# Designing a minibinder against Nevskiales holo-[acyl-carrier-protein] synthase

The target is holo-[acyl-carrier-protein] synthase from Nevskiales.

Target sequence: MIRRRSGAYSAGSRVAGVVASAPAAALYGVGVDLLQISRLADVQARHPERFARRLLHPLEMQRLESLREAQRDPVNFLAKCFAVKEAFVKALGTGFRGIAHDEVGWVRGALGKPELVFSPKVEAVLRARGIGARHVSITDEIDFVCVVVTLERC

Starting binder: MSEEQEFELAFAILVLERLGVDVEYTDDGVPYVRFPDGEFVFFDDDPMYERFMKAVRRAVDEYYV

Predicted starting complex, target first:
């Protein structure tokens, strides 16, 4: 029985009340990163263009440009971007071996939910490793960002 | 030290600290790290960038392998 959509039971699996289900998405990995925002402030202040170029996915760069046009301090946003990439490579388990920081990013979807974005090269790595759905959650507090990434097996 | 080298050092320090490797400074302001196997790496002369990038690669390999 496929548990994921309907909760309907297989006719032959009533034994002991166990629900026969579709294969649940198996967890490939989980990554967490807790980052003190103020640790980035000095590097950002001294090297604003190099830091952005080194760190940001193209879609994150567009968001930085929007912050700059609005005259808003970007350091909180940059900290989220840094922590997302760290959490992702922890979930993947390979670190930045063959993956640059600017090849992983995040955007807000239609309802404001954060979603991961990747370069075509990283998408190919994920497919080759049998990774399907990818999830990210971002929260922040005074001077800290926490990011969780989960990766599901196909 | 060039502006590019100074930036790459600062970025690498951020990465090393994320990996739990403390970066320390001498009284003269020279950054250095100490690895668990007792290796010291000081970033006090050319090729400072290459030594630091070796330390970063090692820390990444040990943490994410």
């Amino acid at each position: 029985m496929i548990r994921r959509r309907s909760g309907a039971y297989s006719a032959g699996s009533r034994v002991a009340g166990v629900v026969a289900s579709a294969p649940a998405a198996a967890l490939y990995g989980v990554g967490v990163d807790l980052l003190q925002i103020s640790r980035l402030a000095d590097v950002q202040a001294r090297h604003p263009e190099r830091f952005a170029r080194r760190l940001l996915h193209p879609l994150e760069m567009q968001r930085l440009e929007s912050l700059r046009e609005a005259q808003r301090d970007p350091v909180n946003f940059l900290a989220k971007c840094f922590a997302v990439k760290e959490a992702f490579v922890k979930a993947l388990g390979t670190g930045f071996r063959g993956i640059a920081h600017d090849e992983v990013g995040w955007v807000r979807g239609a309802l404001g939910k954060p979603e991961l974005v990747f370069s075509p090269k990283v998408e190919a790595v994920l497919r080759a490793r049998g990774i399907g759905a990818r999830h990210v959650s971002i929260t922040d507090e005074i001077d800290f960002v926490c990011v969780v990434v989960t990766l599901e097996r196909c | 030290m060039s502006e590019e080298q100074e930036f790459e050092l600062a970025f690498a320090i951020l990465v090393l600290e994320r990996l739990g490797v403390d970066v320390e400074y001498t009284d003269d302001g020279v950054p250095y790290v100490r690895f668990p196997d007792g290796e010291f790496v000081f970033f006090d002369d050319d090729p400072m960038y290459e030594r630091f990038m070796k330390a970063v690669r090692r820390a990444v390999d040990e943490y994410y392998v």

All structures and outcomes here are computed predictions, not laboratory measurements.

## 1. Mutant E17Q/R18N/V65Q

If E17Q/R18N/V65Q is introduced, the predicted verdict is improvement, and this mutant becomes the baseline. In the binder's first helix, Q17 rests against target R39 where E17 formed a salt bridge. Binder R18 paired with target D33, hydrogen-bonded to the L34 backbone and touched L35, F82 and E86. The shorter, neutral N18 hydrogen-bonds to D33 and stays against F82. Binder position 65, which only grazed target G93, has no stable contact as glutamine.

Elsewhere, binder E4 gains a salt bridge to target R50 and binder V15 meets target F82, while binder L14 leaves target V43. No single replacement can take the credit.

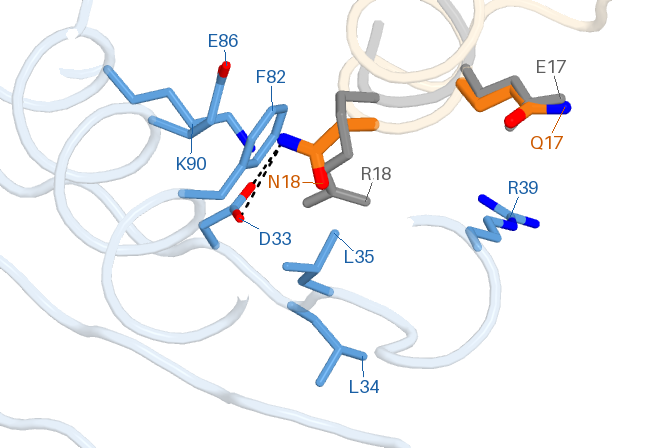
R18N and E17Q near target D33, L34, L35, R39, F82 and E86, with old side chains gray, new ones orange and target residues blue. Each close-up shows one of several predicted models, with close polar atoms joined by dashes; the text counts only contacts that most of the models share.

## 2. Mutant F7D/Y64L

Predicted binding after F7D/Y64L deteriorates sharply, so the baseline stays. Binder F7, in the first helix, lay against target H47, R50, F51 and R54. Binder Y64, in the second, covered target V89, K90 and G93 to G95 and hydrogen-bonded to the K90 backbone. The mutant cannot be placed reliably, so its contacts are unknown. Removing an aromatic ring from both helices probably costs too much buried surface.

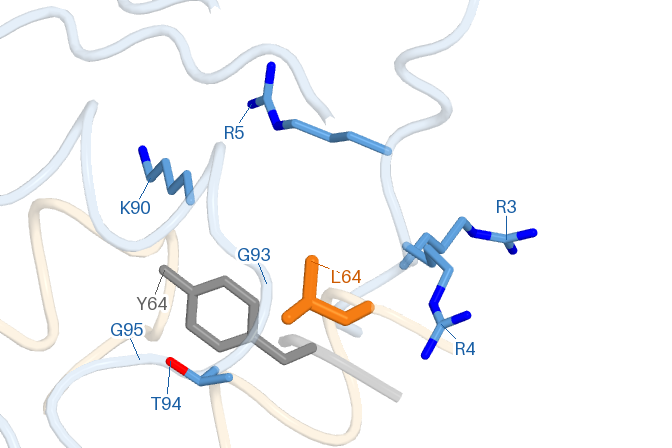
Y64L, with target K90, G93, T94 and G95 among the residues drawn.

## 3. Mutant E24R/D45S

With E24R/D45S, modelled binding improves, and both replacements are carried forward. Binder positions 24, in a strand, and 45, in a loop, have no lasting contact with the target before or after. The salt bridge from binder E4 to target R50 drops out, so the contacts do not explain the gain.

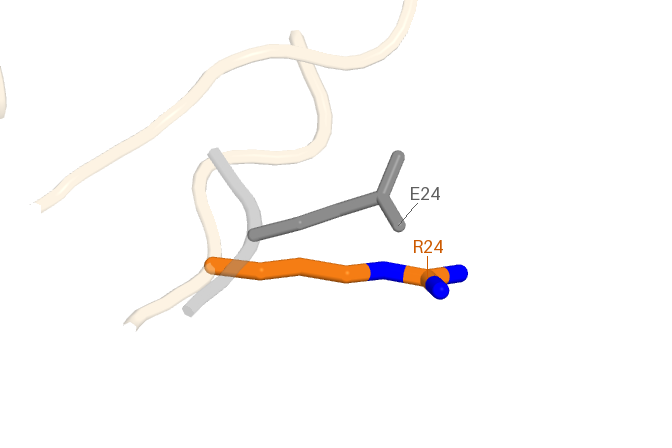
E24R, with no target residue near enough to draw.

## 4. Mutant P47E/R51P

For P47E/R51P, the computed call is improved binding, which makes this the baseline. Both positions belong to the binder's second helix, and neither engages the target in either form. Binder E6 stops leaning on target H47, which hardly accounts for an improvement. Moving the proline might alter how the helix begins, but that is a guess.

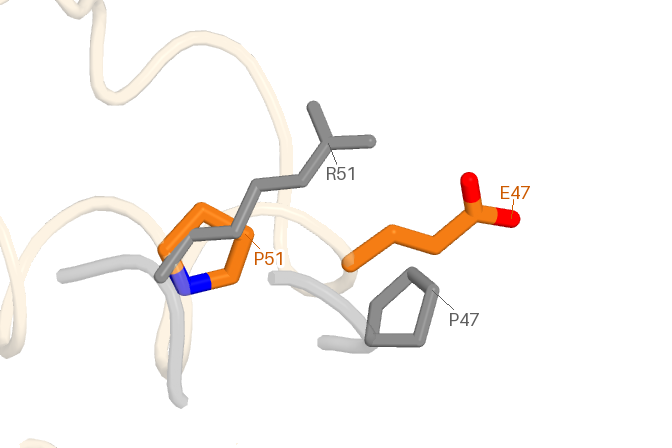
P47E and R51P, with no target residue within drawing range.

## 5. Mutant R57D

If R57D is introduced, binding is expected to improve, and the replacement is kept. This second-helix position holds no steady contact as arginine or aspartate. Extra negative charge could suit the target's arginine-rich site from a distance, although E24R/D45S shifted the charge the other way and also ranked higher.

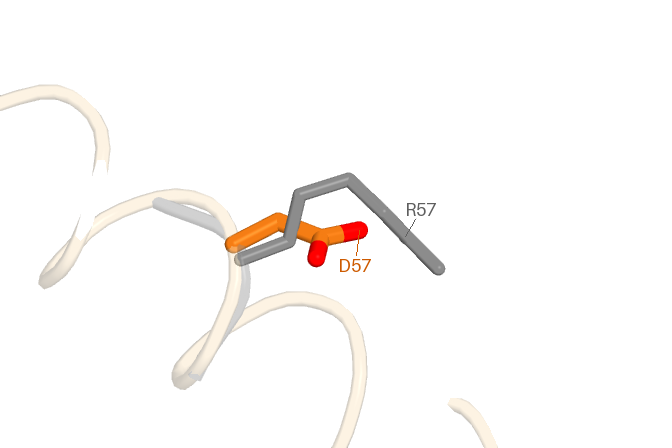
R57D, with no target residue close enough to show.

## 6. Mutant D61E

Predicted binding after D61E remains comparable, and the baseline keeps D61. That second-helix aspartate forms a salt bridge with target R97, whereas the longer glutamate finds no stable partner. The bridge appears to be dispensable.

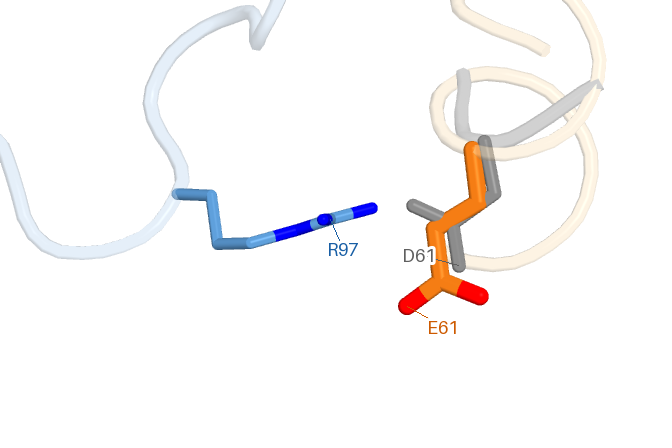
D61E beside target R97.

## 7. Mutant F7Y/E8Y/Y64H

With F7Y/E8Y/Y64H, modelled binding deteriorates greatly, and the mutant is dropped. It has no trustworthy placement on the target. The replacements add a hydroxyl to the binder ring lying by target H47 and F51, remove binder E8's salt bridge to target R54, and put a smaller, more polar ring at binder position 64. Any of these could contribute.

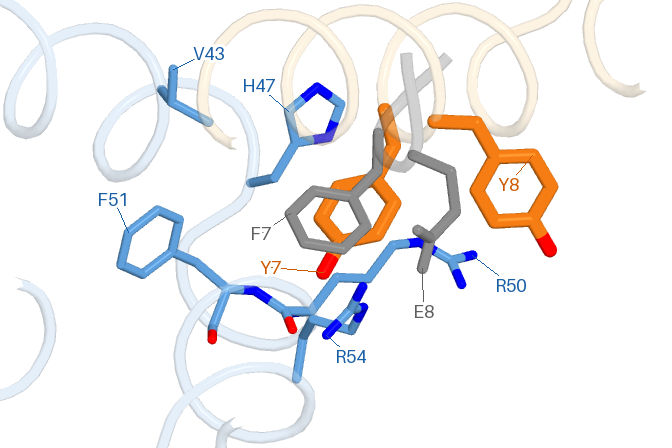
F7Y and E8Y laid onto the earlier design's pose, with target V43, H47, R50, F51 and R54.

## 8. Mutant V21F

For V21F, the computed call is improved binding, and F21 joins the baseline. This binder loop position makes no sustained target contact with either side chain, and the only change at the interface is that binder Y63 leaves target K90. The larger side chain may fill space within the binder, but the contacts offer no explanation.

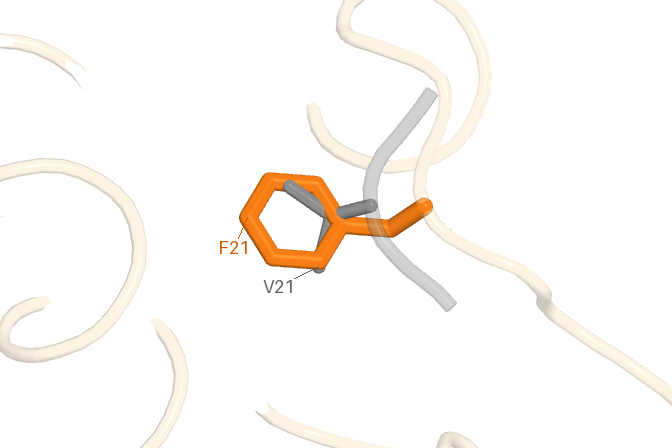
V21F, with no target residue near enough to appear.

## 9. Mutant E8D

If E8D is introduced, the predicted verdict is little change, so E8 stays. Both acids form a salt bridge from the binder's first helix to target R54. The long, flexible arginine can presumably accommodate a shorter partner.

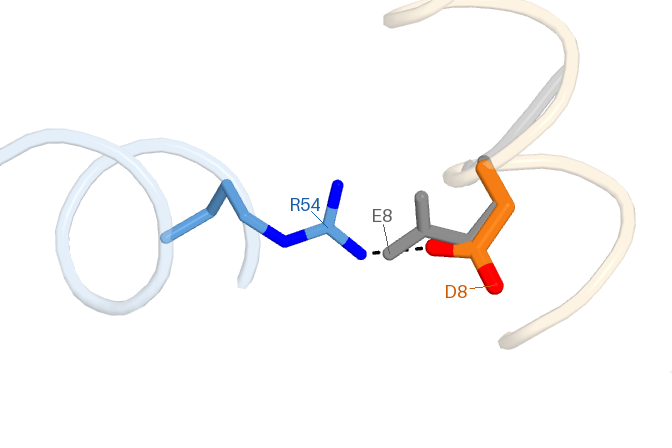
E8D beside target R54.

## 10. Mutant F11D/L14F/D61W

Predicted binding after F11D/L14F/D61W deteriorates severely, and nothing is carried forward. In the baseline, binder F11 sits against target F51, R54, F82 and H101, and binder L14 against target R39, L40, V43, F51 and F82. Binder D61 holds target R97 through a salt bridge and a backbone hydrogen bond.

The mutant's position on the target is too uncertain to read contacts from. Putting a charge into this largely hydrophobic patch is a likely cause, and phenylalanine may crowd the leucine's space, but neither is tested alone.

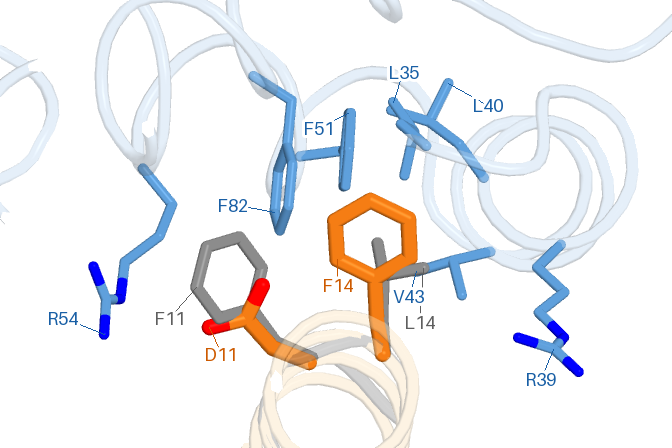
L14F and F11D laid onto the earlier design's pose, with target L35, R39, L40, V43, F51, R54 and F82.

## 11. Mutant Q17R/D61L

With Q17R/D61L, modelled binding deteriorates, and the baseline stands. Binder R17 still touches target R39 but now brings a like charge close to it. Binder L61 rests on target R97 without the aspartate's polar bonds. Binder N18 also loses its hydrogen bond to the target L34 backbone, while binder F7 gains target V43. Since D61E gave up the R97 bridge at little cost, repulsion at position 17 is the likelier cause.

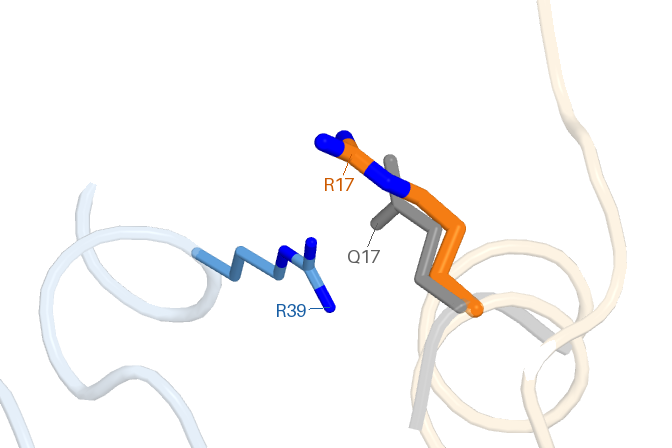
Q17R beside target R39.

## 12. Mutant E4D

For E4D, the computed call is essentially unchanged binding, so E4 remains. Near the start of the binder's first helix, either acid forms a salt bridge with target R50. As at position 8, side-chain length seems to matter little.

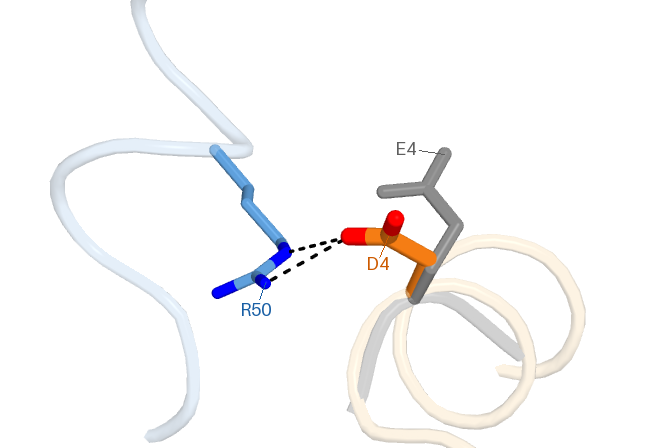
E4D beside target R50.

## 13. Mutant Y64S

If Y64S is introduced, the predicted verdict is major impairment, and the baseline keeps Y64. Serine hydrogen-bonds to the backbone of target T94 and touches T94 and R97, but gives up the tyrosine's contacts with V89, K90, G93 and G95.

The effects spread: binder D61 loses its bridge to target R97, binder N18 loses its bond to target L34, and binder F7 takes over target V43 from L14. A small polar group apparently cannot substitute for a broad ring lying across this glycine-rich loop.

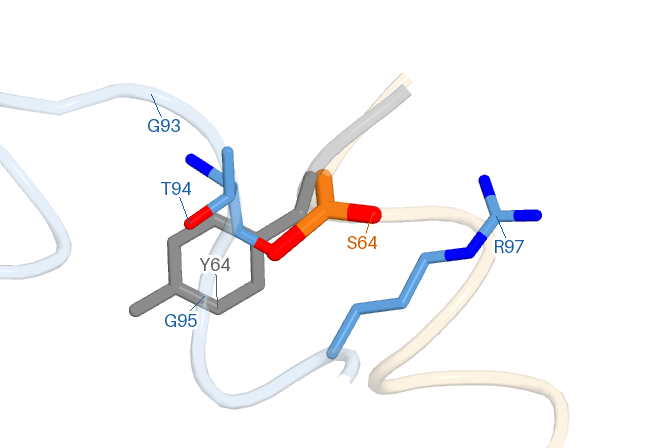
Y64S, with the old binder laid onto the new pose, near target G93, T94, G95 and R97.

## 14. Mutant Y64V

Predicted binding after Y64V also deteriorates steeply, and the replacement is discarded. Valine keeps contact with target G93, T94 and G95 but falls short of V89 and K90, and binder N18 again loses its bond to the target L34 backbone. Together with serine, this suggests that the position needs reach and surface area, which a small hydrophobic group cannot supply.

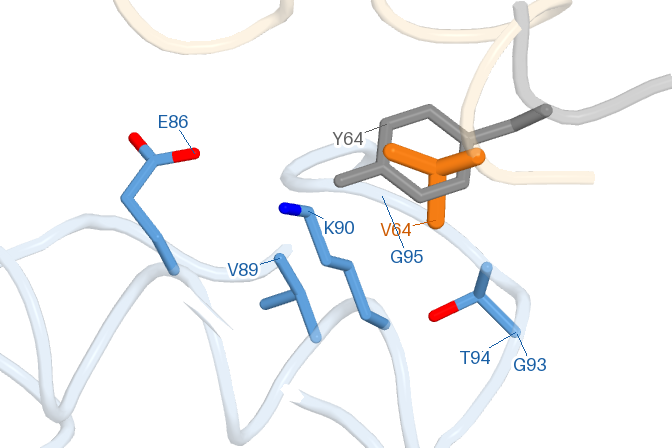
Y64V among target E86, V89, K90, G93, T94 and G95.

## 15. Mutant F7V/N18R

With F7V/N18R, modelled binding deteriorates, leaving the baseline in place. Binder V7 meets the same target residues as phenylalanine, presumably over less area. Binder R18 recovers its salt bridge to target D33 and reaches E86 and K90, but brings positive charge near target R39.

Binder E3, E4 and E6 pick up contacts with target H47, R50 and R46 respectively, while binder L14, V15 and Y64 lose target V43, F82 and V89. The new interactions seem not to repay the lost hydrophobic packing, though the blame cannot be divided between the replacements.

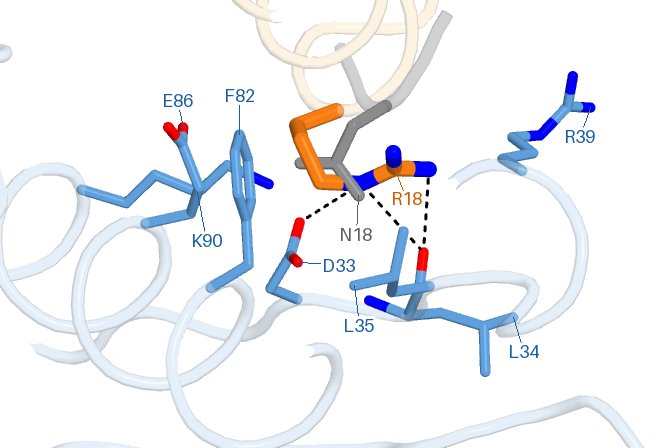
N18R among target D33, L34, L35, R39, F82, E86 and K90.

## 16. Mutant F7D

For F7D alone, the computed call is weakened binding, so F7 stays. Aspartate forms salt bridges with target R46 and R50 and hydrogen-bonds to H47, but loses the ring's contacts with F51 and R54. Binder E3 also gains target H47, and binder E6 pairs with target R46. Exposed ion pairs are probably worth less here than a buried aromatic surface. The drop is milder than for F7D/Y64L, consistent with an added cost at position 64, although the baselines differ.

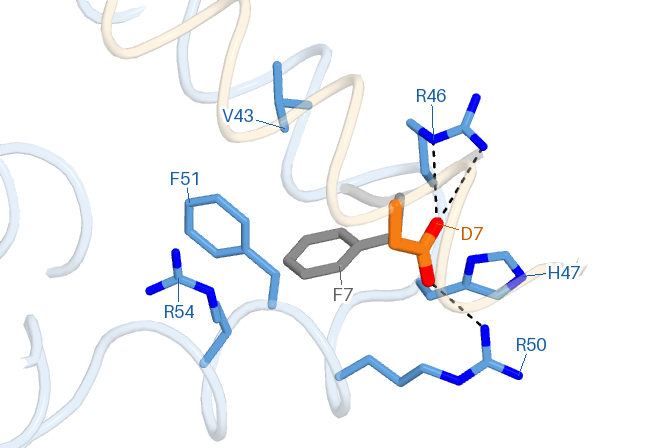
F7D among target V43, R46, H47, R50, F51 and R54.

## 17. Mutant D61Y

If D61Y is introduced, the predicted verdict is no real change, and D61 is retained. Tyrosine lies against target R97 in place of the aspartate's salt bridge and backbone hydrogen bond. As with glutamate, losing the bridge costs little, which suggests a tolerant position.

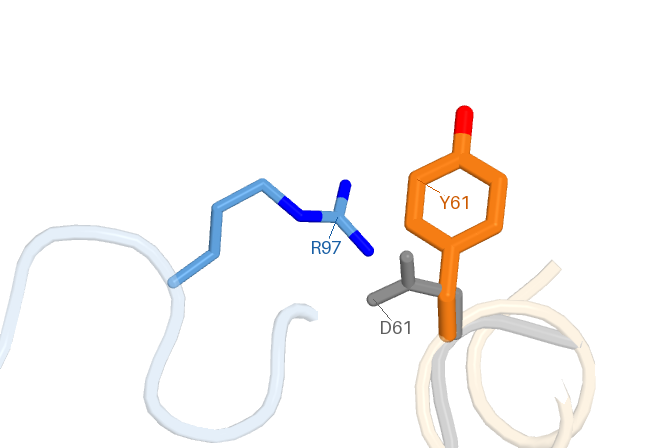
D61Y beside target R97.

## The best design and what this target wants

The best design is mutant 8, carrying E17Q/R18N/V21F/E24R/D45S/P47E/R51P/R57D/V65Q. Its predicted binding is far better than that of the starting binder, and its interface is modelled with confidence.

Final binder: MSEEQEFELAFAILVLQNLGFDVRYTDDGVPYVRFPDGEFVFFDSDEMYEPFMKAVDRAVDEYYQ

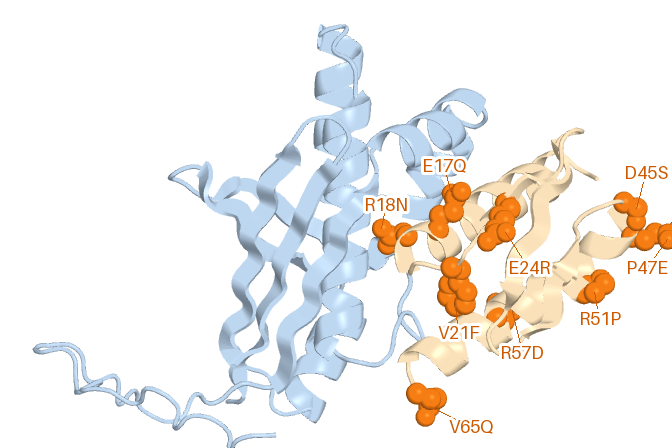
The whole final complex, with the target pale blue, the binder pale orange and the side chains that differ from the start as orange spheres.

The predictions favor a large aromatic at binder position 64, where tyrosine spans target V89, K90 and G93 to G95, and phenylalanine at position 7, against target H47, R50, F51 and R54. These preferences have the firmest support, from single replacements. Binder F11 and L14, flanked by A10 and V15, cover the hydrophobic patch around target V43, F51 and F82, though the evidence for keeping them comes from a combined mutant.

Around that core, the favored design has acids at binder positions 3, 4 and 8 facing target R50 and R54, and either acid serves at 4 and 8. It has neutral polar residues at 17 and 18, by target R39 and D33. Position 61, by target R97, accepts aspartate, glutamate or tyrosine. Positions away from the interface are also worth exploring, since several predicted gains arise there without any explanatory contact.

The predictions argue against small side chains at 64, trading the ring at 7 for salt bridges and, more tentatively, placing a charge at 11 or an arginine near target R39.